# Mutations in a minibinder against UPF0145 protein GX808_05335

The target was UPF0145 protein GX808_05335 from a Syntrophomonadaceae bacterium, possibly a single domain of it. The site lay along one face of a helix and on the neighboring loops and strand. All structures and outcomes described here were computed, and none was measured experimentally.

Target sequence: MIITTTQTIENRSIQEYLGLVAGESIMEAHAAKEILNGIANNKDEASEIYKSKMTQARLSAIAEMIAKAEKMGADAIVAIGFNYQVIHDEMLMFATSGTAVKLAESALSM

Starting binder (82 residues): SNEEKELRKKEKLREYAQGLLEIFKELGKEKQAKAISELLEESDKLSAEELKERQEKIYDDKDDPMAKRFAEAFRFMVQQLN

Predicted starting complex, target first:
């Protein structure tokens, strides 16, 4: 599956817009507090734990979005964006979203 | 400089490997988790390109759709480094 932040794919026309796909990874307030404490105390070990947890959250959210696009029969996801949100004042959410599309058959008709 | 870009890319690739190590542990994928751990131990000796290629080999499992999605996520994140 082609995955991009751009609205279009070079040399591949979009045949159909299937709709929004999204993925989420949620850190509970306790885990978020541990991560933020590492940053505030300027400790290298805490910084590594923070980076790993944020990277894990990104990867999990992207994989979920891909799974949803696959269920829709998408060929690609375009216009991908990222966001962090506080949920219920107690949780941090990493979110990703994009537009699932079907691509037209192209260059092969040569 | 090229040395600074190489070091930064390698640090990001190690960060991605650490994240996927934890994911595969949680999913019970012990073989992949062990392979990532071993790669991290020798990563200082590898170029960024070698480290990327070794990671992709570990993640891209054709018989496991879930692992395949993480390989796709990894490739996307690597593209954002450029």
């Amino acid at each position: 599956m082609i995955i991009t932040t751009t609205q279009t794919i070079e040399n591949r026309s979009i045949q159909e817009y299937l709709g929004l796909v999204a993925g989420e990874s949620i850190m509970e307030a306790h885990a978020a507090k541990e991560i933020l404490n590492g940053i505030a105390n300027n400790k290298d070990e805490a910084s590594e734990i923070y980076k790993s947890k944020m990277t894990q959250a990104r990867l999990s959210a992207i994989a979920e979005m891909i799974a949803k696009a696959e269920k829709m029969g998408a060929d690609a996801i375009v216009a991908i964006g990222f966001n962090y949100q506080v949920i219920h004042d107690e949780m941090l959410m990493f979110a990703t979203s994009g537009t699932a599309v079907k691509l037209a058959e192209s260059a092969l008709s040569m | 400089s090229n040395e600074e870009k190489e070091l930064r890319k390698k640090e990001k690739l190690r960060e991605y490997a650490q994240g996927l190590l934890e994911i595969f542990k949680e999913l019970g994928k012990e073989k992949q988790a062990k392979a990532i751990s071993e790669l991290l131990e020798e990563s200082d000796k590898l170029s960024a390109e070698e480290l990327k290629e070794r990671q992709e080999k570990i993640y891209d499992d054709k018989d496991d759709p879930m692992a395949k999605r993480f390989a796709e996520a990894f490739r996307f994140m690597v593209q954002q480094l450029n």

The target helix presented K51, S52, T55, Q56 and R58 at one end, then L59, I62, A63, I66 and A67, and finally E70. Beside it, I3, T4, T5, I80 and F82 formed a largely nonpolar patch. Binder helix 1 covered the stretch from K51 to L59, while binder helix 4 covered the rest and the patch. Each variant was compared with the baseline, the best design up to that point.

## F74M+M77F

F74M+M77F was predicted to bind far worse. On binder helix 4, M74 rested against target L59, which F74 had only grazed. F77 kept the methionine's contacts with target R58 and L59 but exchanged I62 for T55. A rigid ring may fit here less well than a flexible chain, although neither mutation was tested alone.

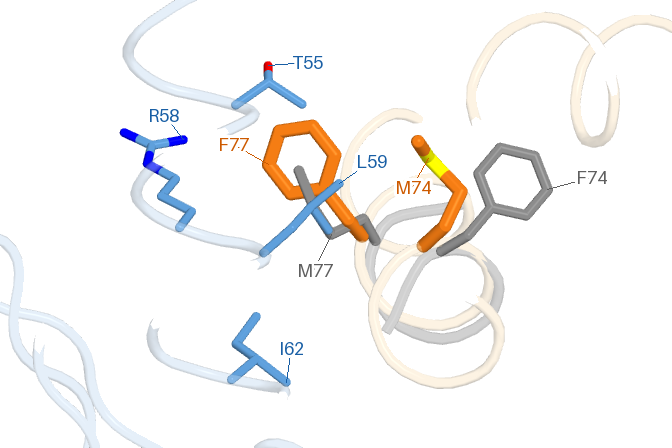
Binder M77F and F74M near target T55, R58, L59 and I62, with old side chains gray, new ones orange and target residues blue. Dashes in these pictures mark polar contacts in a single prediction; only those that persist from model to model count as bonds in the text.

## F74H

F74H left predicted binding about the same. Like phenylalanine, histidine only brushed target L59, suggesting that this peripheral position could accept a more polar ring.

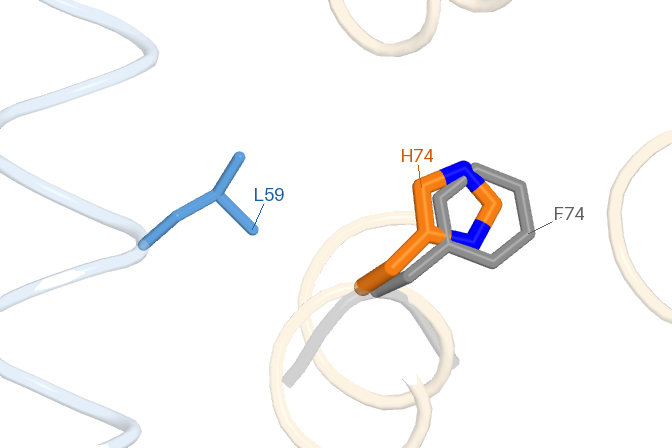
Binder F74H beside target L59.

## G19E+R69I

The calculation strongly disfavored G19E+R69I, and no reliable pose emerged. In the baseline, G19 on binder helix 1 lay close to target S52, T55 and Q56, while binder R69 packed against target I66 and A67 and formed a salt bridge with E70. Crowding by glutamate or loss of that bridge could each have contributed.

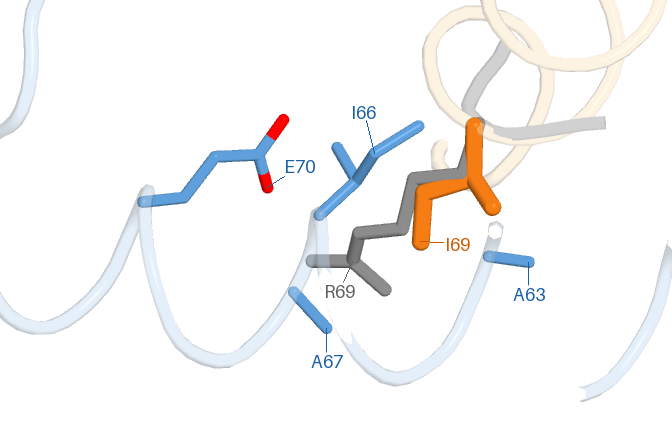
Binder R69I near target A63, I66, A67 and E70, with the variant laid onto the baseline pose.

## Q18N+E26S

Q18N+E26S made little difference to the prediction. Both shortened helix 1 side chains lost touch with the target, removing a faint contact with S52 and the hydrogen bond from binder E26 to target Q56. That bond appeared dispensable, perhaps because binder E22 now lay against Q56.

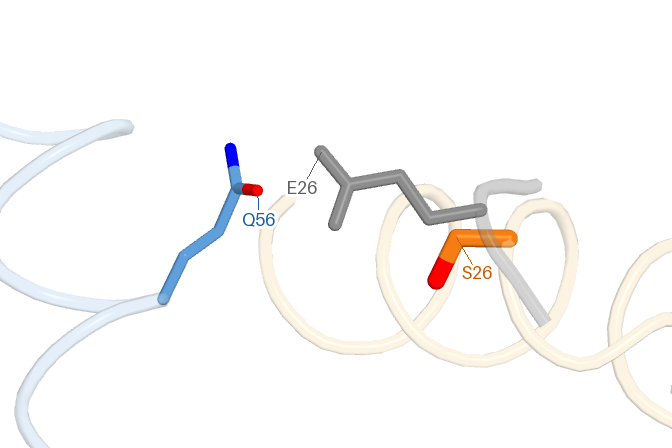
Binder E26S beside target Q56.

## E15D+F74Q

E15D+F74Q was predicted to bind worse. Binder D15 gained a salt bridge with target K51 but also approached the like charge of target E48, while Q74 remained marginal to target L59. Binder Y16 lost its contact with target T55. Repulsion and lost packing may have outweighed the new ion pair, but the two mutations could not be separated.

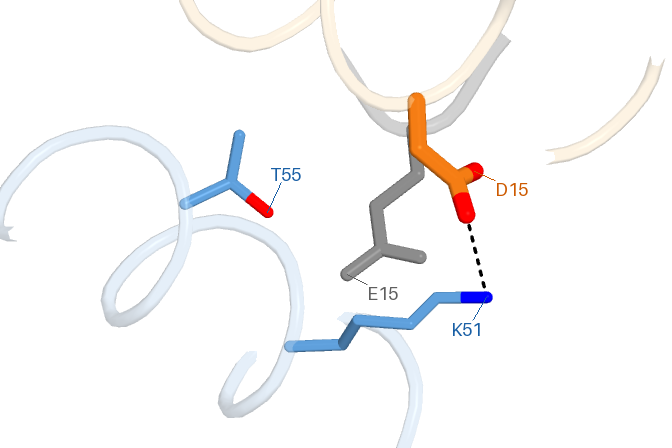
Binder E15D near target K51 and T55.

## G19R

G19R was strongly disfavored, and the complex could not be modelled with confidence. Glycine had allowed helix 1 to sit close to target S52, T55 and Q56, probably leaving no room for a long, charged side chain. The same crowding could explain the result for G19E+R69I.

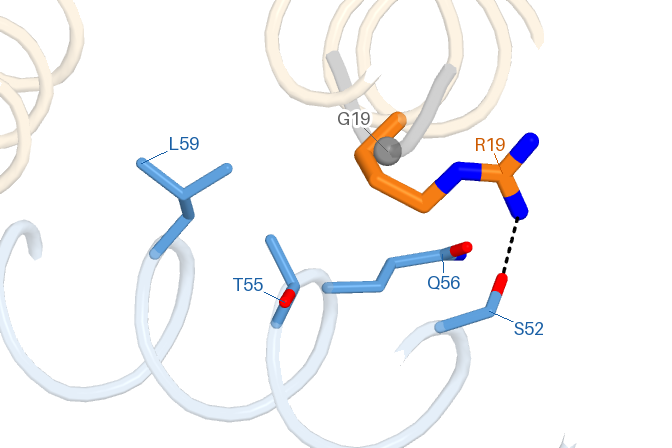
Binder G19R near target S52, T55, Q56 and L59.

## Y16Q

With Y16Q, predicted binding worsened. Tyrosine had packed against target T55, whereas glutamine made no lasting contact. Binder E15, L20 and I23 also lost contacts with target K51, L59 and Q56, respectively, although helix 4 gained some. The ring may have helped seat helix 1.

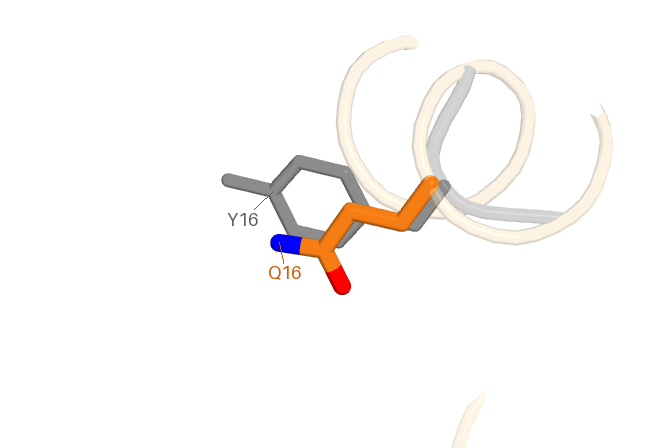
Binder Y16Q, with the old binder laid onto the new pose and no target residue close enough to be drawn.

## F76Y

The calculation disfavored F76Y. On binder helix 4, F76 had nestled among target I3, T4, T5, I62, I80 and F82, and tyrosine lost T4 and F82. The added hydroxyl was probably hard to accommodate in this snug, mostly nonpolar pocket.

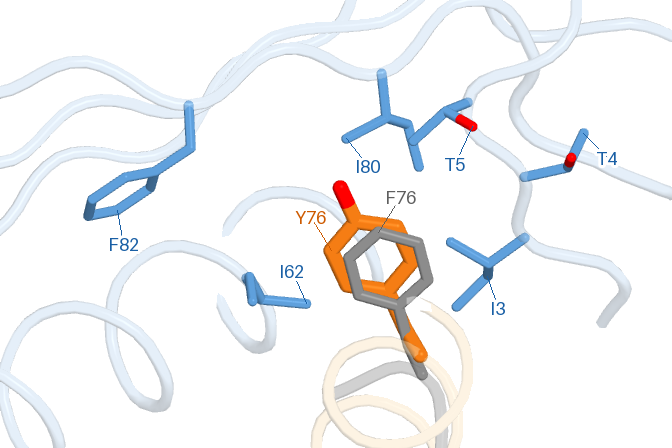
Binder F76Y among target I3, T4, T5, I62, I80 and F82.

## A73G

A73G was roughly neutral in the calculation. Binder A73 had packed against target I62, whereas glycine only skimmed L59, I62 and I66. The methyl group apparently added little at this close approach between the helices.

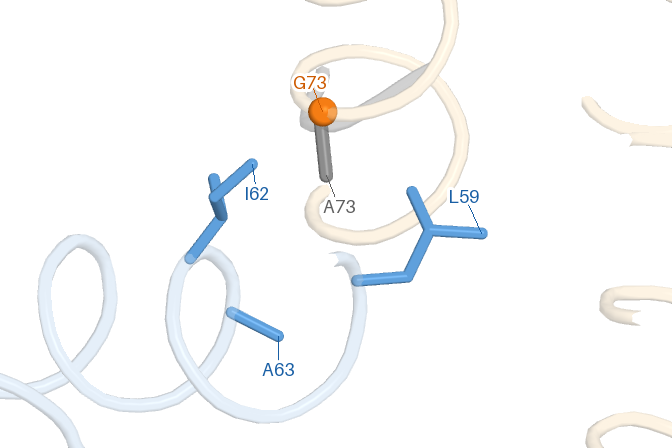
Binder A73G near target L59, I62 and A63.

## Y16T

Y16T was predicted to bind worse. Threonine touched target L59 in place of T55, and binder F70 lost its own contact with L59. As with glutamine, a smaller and more polar side chain seemed a poor substitute for the ring.

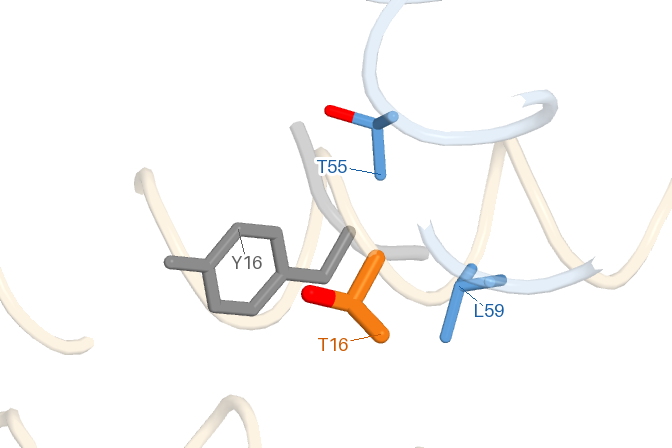
Binder Y16T near target T55 and L59.

## E72K

The calculation favored E72K, which became the baseline. On binder helix 4, E72 had hydrogen-bonded to the backbone of target M1 but sat near the negative charge of target E70. Lysine gave up that bond, formed a salt bridge with E70 and laid its aliphatic stem against target I66. Replacing repulsion with attraction likely accounted for the gain.

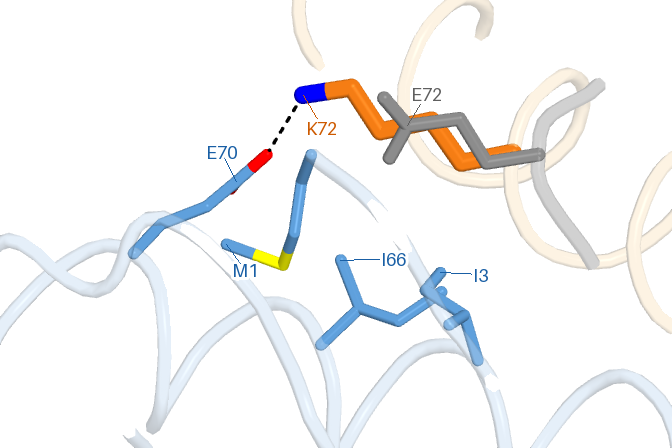
Binder E72K near target M1, I3, I66 and E70.

## G19A+R69I

G19A+R69I was predicted to bind better and was carried forward alongside E72K. Binder A19 packed against target T55 and Q56, where glycine had made only glancing contact, and alanine also generally stabilizes helices. I69 kept the arginine's packing on target A63, I66 and A67 without its salt bridge to E70, a charge that binder K72 still paired with.

Neither mutation could be credited alone. The contrast with G19E+R69I pointed to glutamate as the earlier problem, although that variant also lacked K72.

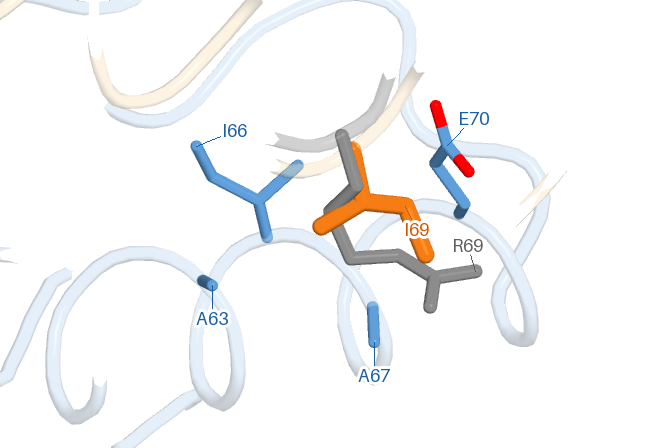
Binder R69I near target A63, I66, A67 and E70.

## E15Y+A73I

Predicted binding was far worse for E15Y+A73I, which gave no dependable pose. In the baseline, binder E15 hydrogen-bonded to target T55, and binder A73 fitted against target I62 and A63. Branched isoleucine may have forced the helices apart, though the tyrosine could also have been responsible.

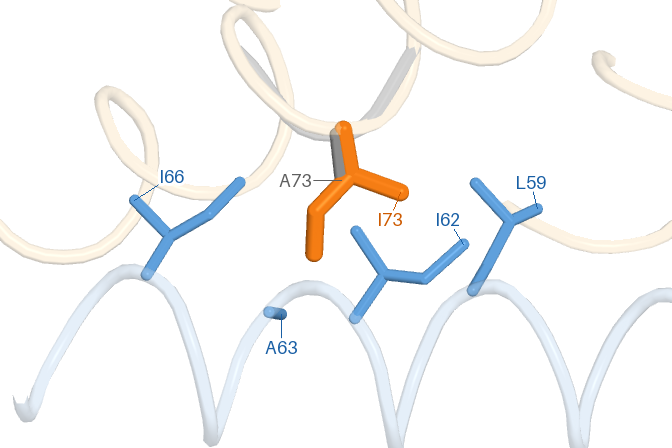
Binder A73I near target L59, I62, A63 and I66, with the variant laid onto the baseline pose.

## M77E

M77E scarcely changed the prediction and was not retained. Glutamate kept contact with target R58 and I62 and added a salt bridge to R58, but both it and binder I23 lost contact with target L59. The ion pair may simply have offset the lost hydrophobic packing.

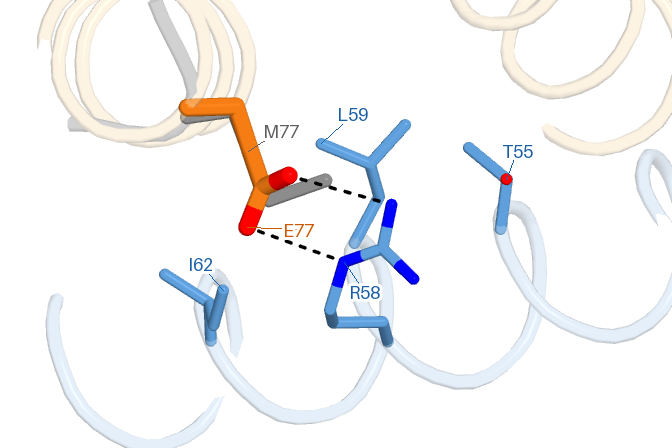
Binder M77E near target T55, R58, L59 and I62.

## F76R

The calculation strongly disfavored F76R and found no trustworthy pose. The mutation replaced the ring held by target I3, T5, I62, I80 and F82 with a charged group. Burying that charge would probably be costly, consistent with the milder penalty for tyrosine.

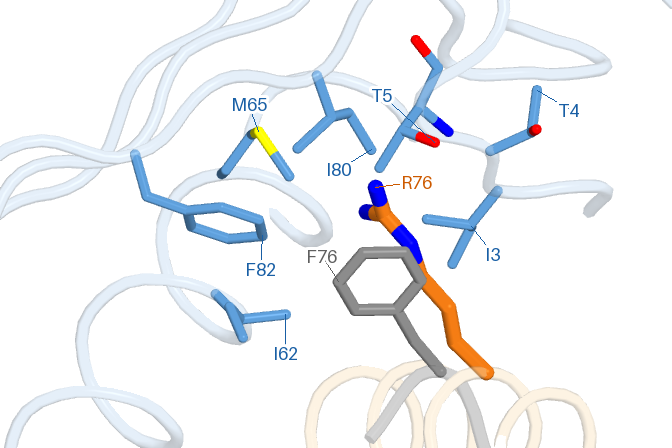
Binder F76R among target I3, T4, T5, I62, M65, I80 and F82, with the variant laid onto the baseline pose.

## Y16I+F70Y

Y16I+F70Y was predicted to bind about as well as the baseline, which stayed in place. Binder I16 only grazed target T55 and L59, while binder Y70 rested on target A63 as phenylalanine had. Hydrophobic character may matter more than a ring at position 16, but the second mutation and the changed baseline left this uncertain.

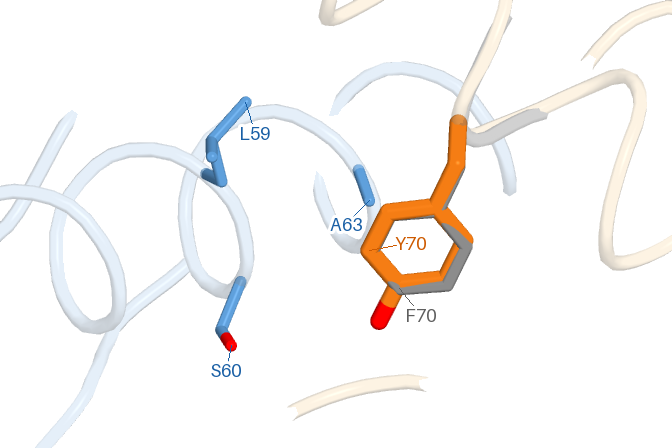
Binder F70Y near target L59, S60 and A63.

## A73L+F76V

A73L+F76V was strongly disfavored, with no credible pose. Leucine added bulk where binder A73 had met target I62 and A63, and valine was probably too short to fill the pocket occupied by binder F76. Either change could have disrupted the fit.

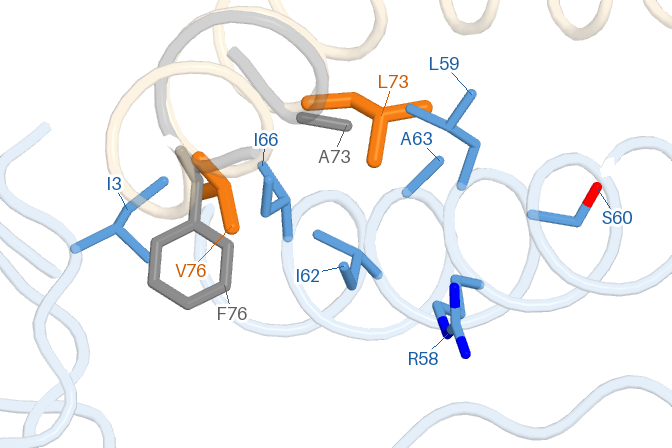
Binder F76V and A73L near target I3, R58, L59, S60, I62, A63 and I66, with the variant laid onto the baseline pose.

## Q55M+K72I

Q55M+K72I was predicted to bind far worse. Position 55, on binder helix 3, had no persistent target contact before or after. Binder I72 packed against target I3 and I66 but lost the salt bridge to target E70. With R69 already replaced, losing this charge partner was the likelier cause, although an indirect effect of Q55M was not excluded.

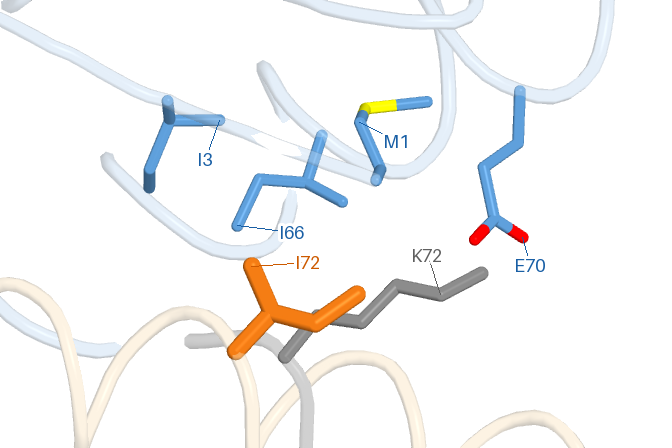
Binder K72I near target M1, I3, I66 and E70.

## Final design and interface requirements

The best design was G19A+R69I+E72K. It was predicted to bind better than the starting binder, and its interface was modelled with confidence.

Final binder: SNEEKELRKKEKLREYAQALLEIFKELGKEKQAKAISELLEESDKLSAEELKERQEKIYDDKDDPMAKIFAKAFRFMVQQLN

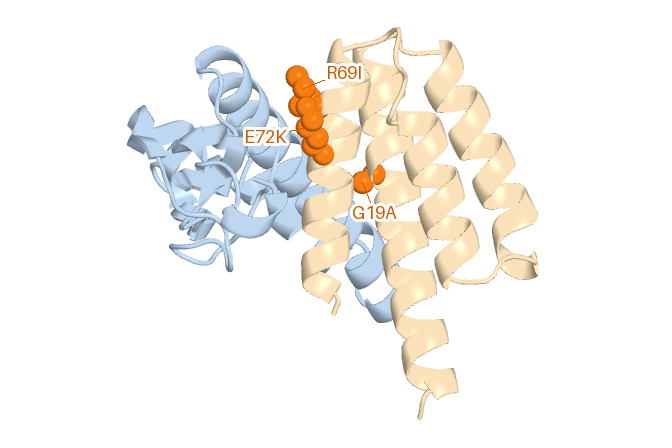
The final complex, with the target pale blue, the binder pale orange and side chains that differ from the start as orange spheres.

On binder helix 4, the predictions favored phenylalanine at 76 for the pocket formed by target I3, T5, I62, I80 and F82, and lysine at 72 opposite target E70. Alanine or glycine suited position 73, and isoleucine at 69 covered target A63, I66 and A67 when K72 was present. Position 77 accepted methionine or glutamate beside target R58, while the variants F74H and Y16I+F70Y suggested some latitude at 74 and 70.

On binder helix 1, the predictions favored a small residue at 19, alanine in the best design, against target T55 and Q56. A sizeable hydrophobic residue suited 16, and L20 and I23 covered target L59. Binder positions 18 and 26 appeared to matter little.

The calculations argued against long, charged residues at binder position 19, smaller polar ones at 16, added polarity at 76 and negative charge at 72. Bulk at 73, a shorter side chain at 76 and leaving target E70 without a positive partner also looked unfavorable, though that evidence came only from paired mutations.